User: The target is a methionine-tRNA ligase from the Patescibacteria group, possibly a single domain of it: MTIKQKPNVSYDDFLKLDLRVGTIVSADDLENSNKLIKMIVDDGGDKRQIIAGIKKQYKVEDLVGKQVVFIANLEPREIAGLVSNGMILASHTGDDLPVVLIPERAVPDGSQIS

The starting binder is a nanobody: QVKLEESGGGLVQAGGSLRLSCAASERPPGLHAMAWFRQAPGAEREFVAVILWTNDFTYYADSVKGRFTISRDNAKVTVYLQMNNLKREDTAVYFCAVTDRTGGIRRVSWYSYWGQGTQVTVSS

The predicted pose of the binder on its target:
């Protein structure tokens, strides 16, 4: 499957994104959803709720302790009646089976990404 | 090369306590977690407790919650397991393990460095 390249962005536009590493410190299934997992992500200074549609690929017990890449400054979104603050970055392919991005090795929570 | 050395195992009566220690010979680059696993005779190695190195969060197997406490000494790269109110089903070889991988903490497959194990035997 080949994905067409999006238009170029400026470096200044890229710098507007606050991309960080955080650790998933809790994860819960949402009983009314077969897709959504509610997570608390710790970035060393803040703990934030992030909701993601990764339940087909991940069990909650396997998420706790995982470091992930996330965008911290995405506008809050309401998902399934809950507020999600930020978004965990994941790969997506044709079957919509997301795979989360992780640092190759452990780094401090809150580490900036560029 | 990281080497792990467990100590503190032994024979103890049911209801008693033991404290295990595990020291790493050096800090691996990107240390993520140190954990205790255990293996009873004829059983698979199972998760007991883990402490995350970056933020001090701890997690326990349900079978040991409230009885076991994991802690650490950052300077010595050492983890401890305080085991209270020991039961016969806690009898096992206890293994210390370390991971620098960030994908998980509860499964044996995440851990690259293992100690030789220390025997804990809980009698009647």
């Amino acid at each position: 499957m080949t994905i067409k390249q999006k238009p170029n962005v400026s470096y200044d536009d890229f710098l507007k994104l606050d991309l960080r590493v955080g650790t998933i410190v809790s994860a819960d299934d949402l009983e009314n959803s077969n897709k959504l997992i509610k997570m608390i992500v710790d970035d060393g200074g803040d703990k934030r709720q992030i909701i993601a549609g990764i339940k087909k690929q991940y069990k909650v017990e396997d998420l706790v302790g995982k470091q992930v890449v996330f965008i911290a400054n995405l506008e809050p979104r309401e998902i399934a009646g809950l507020v999600s603050n930020g978004m965990i970055l994941a790969s997506h392919t044709g079957d919509d089976l997301p795979v989360v991005l992780i640092p190759e090795r452990a780094v401090p929570d809150g580490s900036q990404i560029s | 090369q990281v080497k792990l050395e467990e100590s503190g195992g032994g024979l103890v009566q049911a209801g008693g306590s033991l404290r295990l220690s595990c020291a790493a010979s050096e800090r691996p680059p990107g240390l993520h977690a140190m954990a205790w696993f255990r293996q009873a005779p004829g059983a698979e190695r199972e998760f007991v407790a883990v402490i995350l190195w970056t933020n001090d969060f701890t997690y326990y197997a349900d079978s040991v919650k409230g009885r076991f406490t994991i802690s650490r000494d950052n300077a010595k790269v050492t983890v401890y397991l305080q085991m209270n109110n020991l039961k016969r089903e806690d009898t096992a070889v206890y293994f210390c393990a370390v991971t620098d991988r960030t994908g998980g903490i509860r499964r044996v497959s995440w851990y690259s460095y293992w100690g030789q194990g220390t025997q804990v035997t809980v009698s009647s």

Where do the two meet?

Reply: The site includes the target's strand residues Thr23, Val25, Asp42, Lys47 and Gly65 to Gln67, helical Glu61 and Asp62, and loop residues Val64, Ile102, Pro103 and Arg105 to Asp109. All three nanobody CDR loops reach it. Numbering runs sequentially along each chain, with no antibody scheme. Every structure and outcome here is a computed prediction, not a measurement.

User: The first round is G104S, in CDR3, where the glycine has no steady target contact. Is that a downgrade from the starting design?

Reply: Yes, a large predicted downgrade. No reliable binding arrangement emerges. The contacts don't explain it, though the loop may need glycine's flexibility.

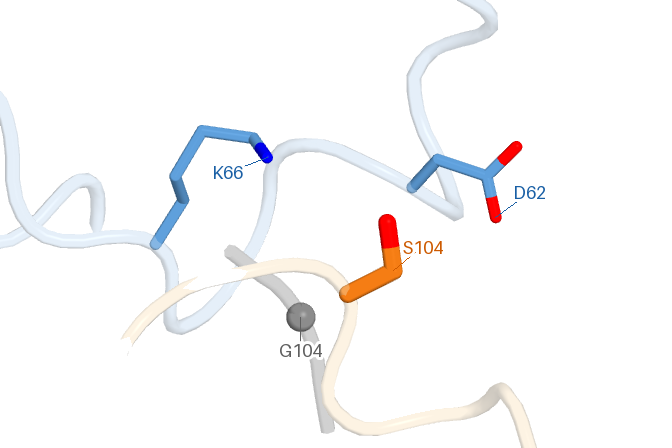
G104S near target Asp62 and Lys66, with the old side chain gray, the new one orange and target residues blue. Dashes in these pictures mark polar contacts in a single prediction; some don't hold up in repeat predictions, and the text doesn't count them.

User: Binder Asn55, in CDR2, hydrogen-bonds to target Asp109. Could N55T boost affinity?

Reply: No, predicted binding stays about level. Threonine only grazes target Asp42 and Asp109, so that hydrogen bond seems dispensable. The working design keeps asparagine.

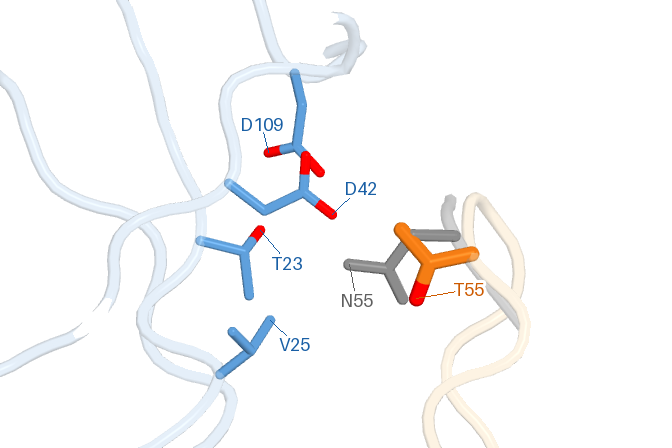
N55T with target Thr23, Val25, Asp42 and Asp109.

User: In CDR1, His32 hydrogen-bonds to the target's Gly65 backbone and rests against its Gln67 and Ala106. Is H32F harmful or helpful?

Reply: Very harmful, by prediction, leaving the complex uncertain. Phenylalanine offers a ring but lacks the nitrogens that let histidine hydrogen-bond, which may be the cause.

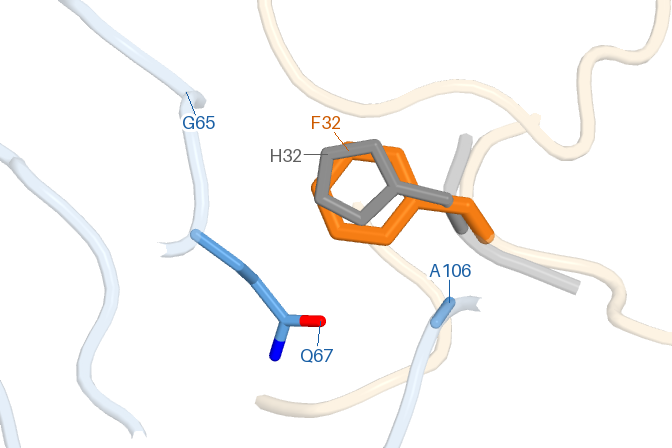
H32F with target Gly65, Gln67 and Ala106.

User: Tyr59, in CDR2, hydrogen-bonds to the target's Val25 backbone and leans on its Val64. Does Y59V gain binding?

Reply: No, it is predicted to lose a great deal, with no dependable placement on the target. Valine has no hydroxyl and is probably too short to fill the space.

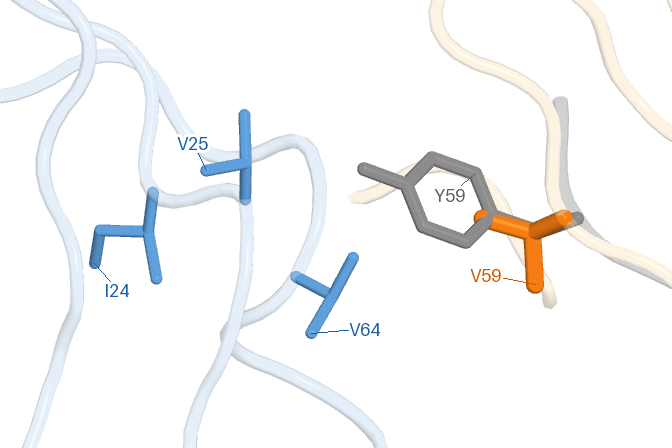
Y59V with target Ile24, Val25 and Val64.

User: Would H32Y, again replacing the histidine that bonds to target Gly65, improve the working design?

Reply: No, it is a major predicted setback, with no convincing complex. Tyrosine can hydrogen-bond, but its hydroxyl probably lies too far out to stand in for histidine's nitrogen.

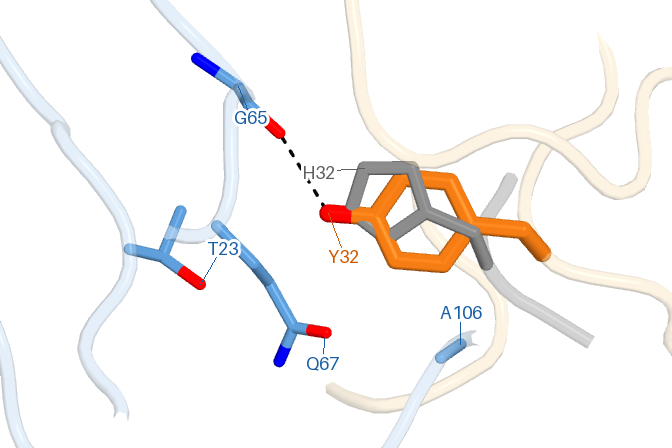
H32Y with target Thr23, Gly65, Gln67 and Ala106.

User: The backbone of Gly103, in CDR3, hydrogen-bonds to target Lys66. Is G103P bad news for binding?

Reply: Yes, very bad news in the prediction, which finds no trustworthy fit. Proline restricts the backbone and lacks an amide hydrogen, either of which could upset this stretch.

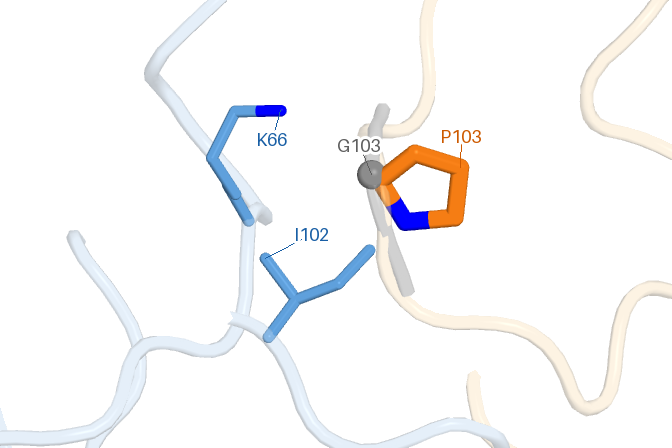
G103P with target Lys66 and Ile102.

User: Thr102, in CDR3, pairs backbone to backbone with target Gln67, hydrogen-bonds to the target's Pro103 backbone, and touches its Gln67, Arg105 and Ala106. Is T102Y a downgrade?

Reply: Yes, a severe predicted one. The nanobody no longer docks with confidence, plausibly because a large ring cannot fit so enclosed a spot.

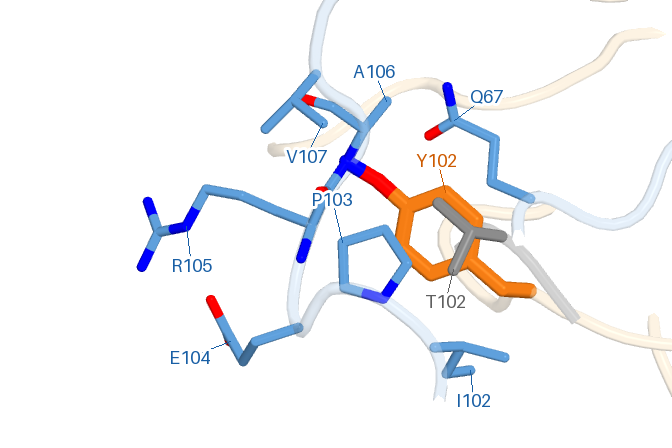
T102Y with target Gln67 and Ile102 through Val107.

User: Could H32L boost affinity, putting leucine where histidine meets target Gly65, Gln67 and Ala106?

Reply: No, predicted binding drops sharply and the binder's position is unresolved. Hydrophobic bulk apparently cannot replace a well-placed polar ring.

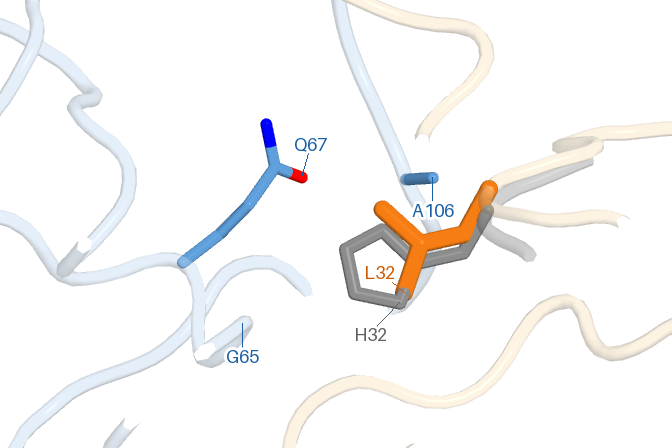
H32L with target Gly65, Gln67 and Ala106.

User: Thr54, in CDR2, only brushes target Thr23, Val107 and Asp109. Is T54Q harmful or helpful?

Reply: Helpful, the prediction says. Glutamine hydrogen-bonds to the backbone of target Val107 and Asp109 and lies against Pro108, while binder Tyr59 gains contact with target Val25. The longer side chain likely carries its amide to a loop that threonine can hardly reach. T54Q joins the working design.

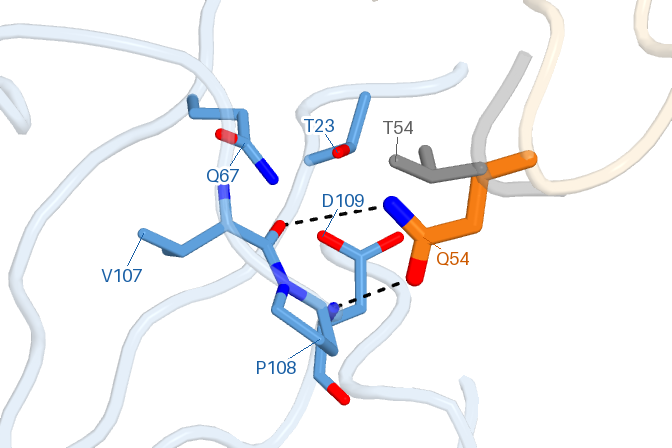
T54Q with target Thr23, Gln67, Val107, Pro108 and Asp109.

User: Does T102N gain binding, in place of the threonine held between target Gln67 and Pro103?

Reply: No, the predicted loss is large, and no credible complex forms. Polarity alone seems insufficient here, as asparagine's amide may be too big or wrongly aimed.

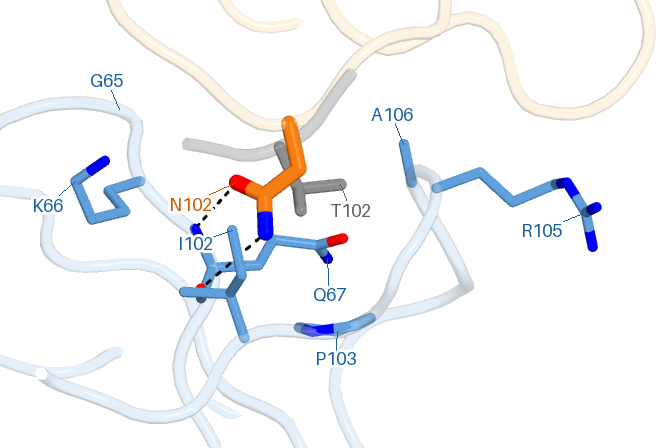
T102N with target Gly65 to Gln67, Ile102, Pro103, Arg105 and Ala106.

User: Phe57, in CDR2, sits against target Val25 and Lys47. Would F57Y improve the working design?

Reply: Yes, it is a predicted improvement. The ring stays on target Val25, and tyrosine adds a hydrogen bond to Lys47. Its hydroxyl seems to suit a spot where a nonpolar patch borders a charge. F57Y is carried forward.

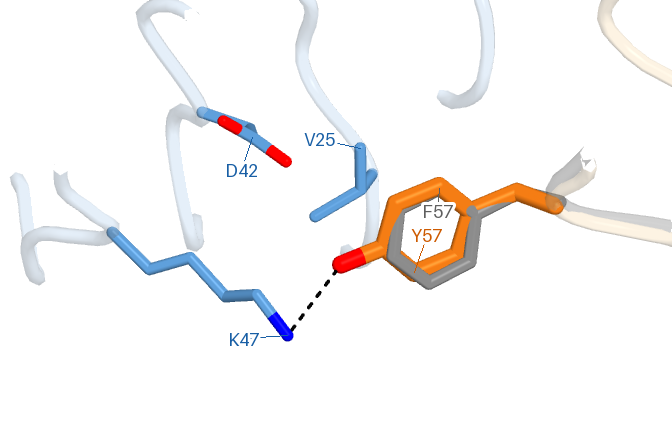
F57Y with target Val25, Asp42 and Lys47.

User: Binder Gly104 now just skims target Asp62. Is G104L bad news?

Reply: Yes, predicted binding is far poorer. Leucine makes only glancing contact with target Asp62 and Lys66, and binder Gly103 loses its bond to that lysine. Since serine also fares badly, the loop's shape probably depends on glycine.

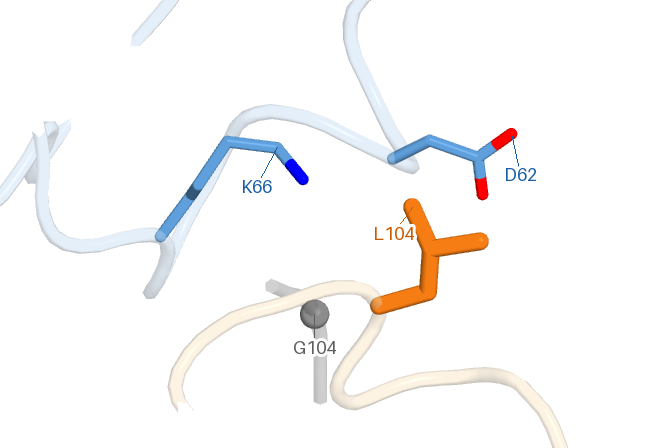
G104L with target Asp62 and Lys66.

User: Arg106, in CDR3, lies against target Glu61. Is R106Y a downgrade from the working design?

Reply: Yes, a predicted downgrade. Tyrosine still touches Glu61, and binder Asn55 and Tyr57 gain hydrogen bonds to target Asp109 and Asp42, respectively. But binder Thr102 loses its backbone pairing with target Gln67 and its contact with Arg105, and binder Gly103 loses its bond to target Lys66. Those CDR3 losses seem to outweigh the gains, and a positive charge may suit this acidic helix better.

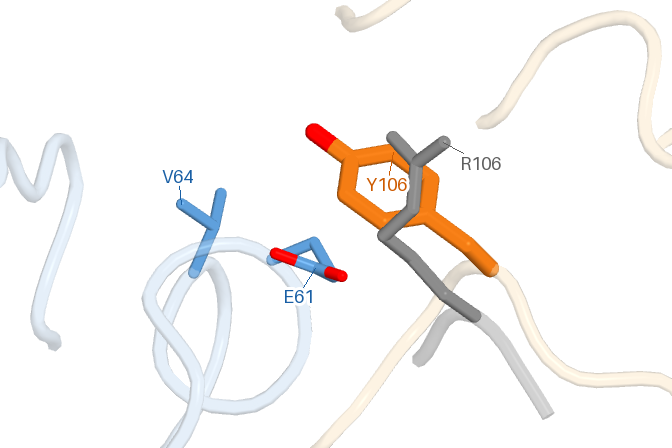
R106Y with target Glu61 and Val64.

User: Could T102S boost affinity? The threonine there bonds to the backbone of target Gln67 and Pro103 and touches Gln67, Arg105 and Ala106.

Reply: Yes, it is predicted to boost binding. Serine keeps both bonds and nestles against target Gln67 and Pro103, though it no longer presses on Arg105 and Ala106, and binder Gln54 loses some contact with target Asp109. Dropping the methyl while keeping the hydroxyl may ease a tight fit, consistent with the results for tyrosine and asparagine. The working design takes T102S.

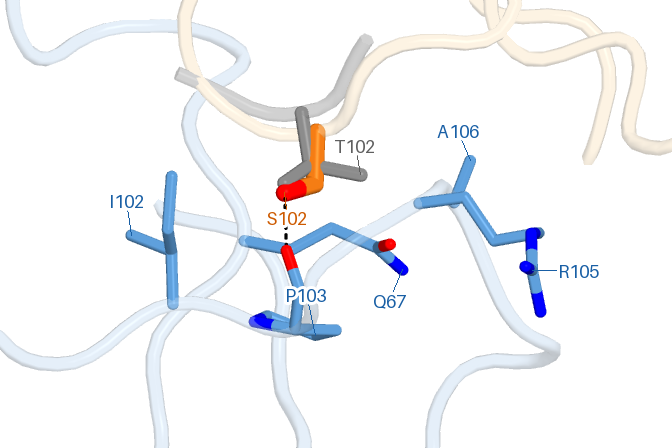
T102S with target Gln67, Ile102, Pro103, Arg105 and Ala106.

User: Is Y59M harmful or helpful, given the tyrosine's bond to target Val25 and contact with Val64?

Reply: Harmful, as modelled. Methionine still reaches target Val64, and binder Gln54 regains contact with target Asp109, but the Val25 bond is gone. Methionine and valine together suggest that both reach and the hydroxyl matter.

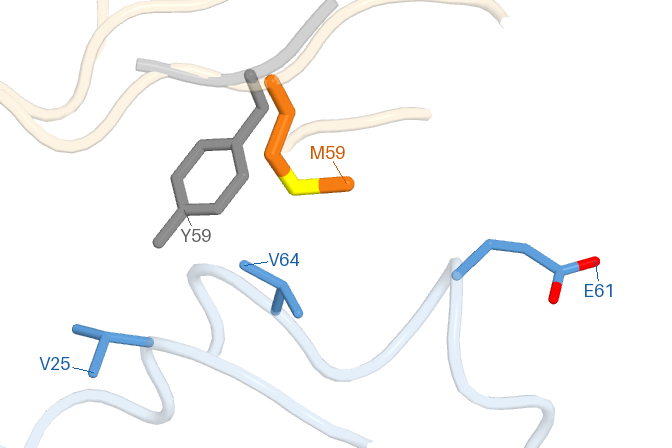
Y59M with target Val25, Glu61 and Val64.

User: His32 still bonds to target Gly65 and touches Gln67 and Ala106. Does H32F gain binding in the current working design?

Reply: No, it is expected to lose heavily. This time the ring is placed against all three residues, but without the hydrogen bond. Binder Leu52 also comes off target Gly65, and binder Ser102 loses both backbone-directed bonds, so histidine may help seat the other loops.

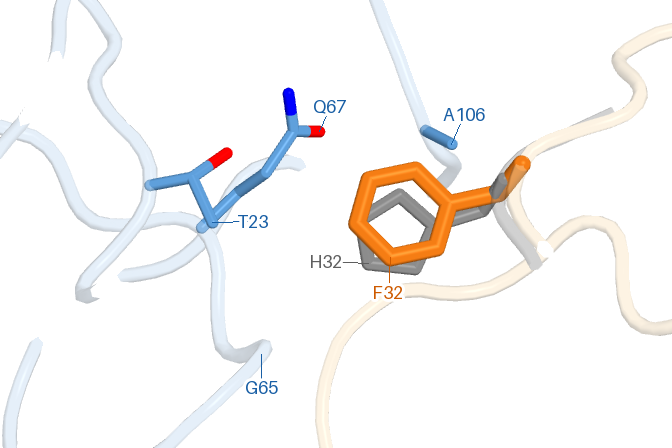
H32F with target Thr23, Gly65, Gln67 and Ala106.

User: Binder Ser102 touches and bonds to target Gln67 and Pro103. Would S102Y be an improvement?

Reply: No, the predicted setback is large, with no settled way of binding. Again, the space seems too small for a ring.

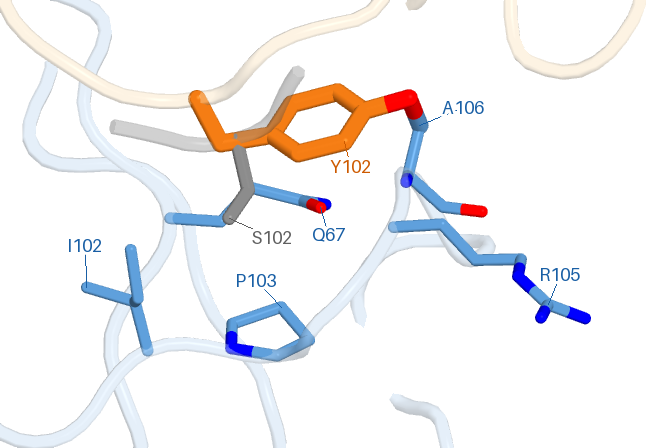
S102Y with target Gln67, Ile102, Pro103, Arg105 and Ala106.

User: Asp100, in CDR3, starts out in a salt bridge with target Arg105, but now pairs backbone to backbone with target Ala106. Is D100G bad news?

Reply: No, it is neither good nor bad in the prediction. Glycine makes the same backbone bond, so the side chain appears to add little. The working design keeps aspartate.

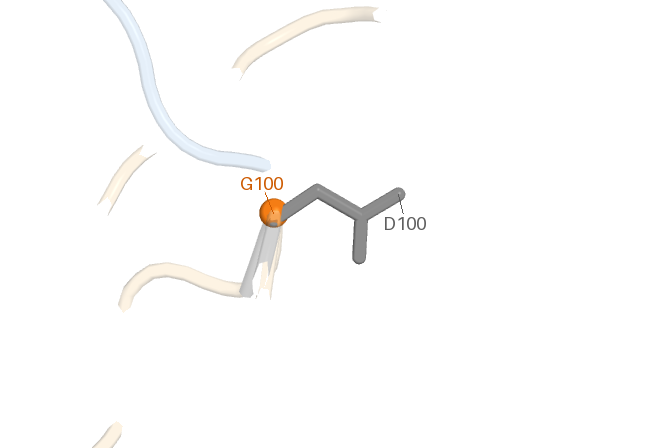
D100G, with no target residue close enough to be drawn.

User: Which design comes out best overall?

Reply: The one carrying T54Q, F57Y and T102S: QVKLEESGGGLVQAGGSLRLSCAASERPPGLHAMAWFRQAPGAEREFVAVILWQNDYTYYADSVKGRFTISRDNAKVTVYLQMNNLKREDTAVYFCAVTDRSGGIRRVSWYSYWGQGTQVTVSS

It is predicted to bind far better than the start, with moderate confidence in the modelled interface.

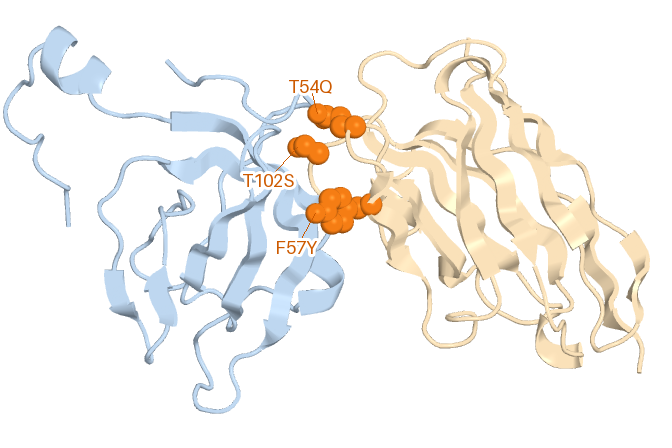
The whole final complex, with the target pale blue, the binder pale orange and the changed side chains as orange spheres.

User: So what does this target want from a binder?

Reply: The predictions favor well-placed hydrogen bonds to its backbone. On the binder, that means histidine at 32 for target Gly65, glutamine at 54 for the target's Val107 to Asp109 loop, tyrosine at 59 for target Val25, and a small hydroxyl side chain at 102, preferably serine, for target Gln67 and Pro103. They also favor tyrosine at 57 beside target Lys47, glycines at 103 and 104, and arginine at 106 near target Glu61.

Binder Leu52 and Ile105 cover the target's Val64 and Gly65 patch, and binder Arg107 forms a salt bridge with target Asp62, though none of the three is varied. Positions 55 and 100 each tolerate the one substitution tried.

The predictions argue against phenylalanine, tyrosine or leucine at 32, losing the tyrosine at 59, anything larger than threonine at 102, and replacing either of those glycines. New contacts appear to be a poor trade when they cost CDR3 its hydrogen bonds to target Lys66 and Gln67.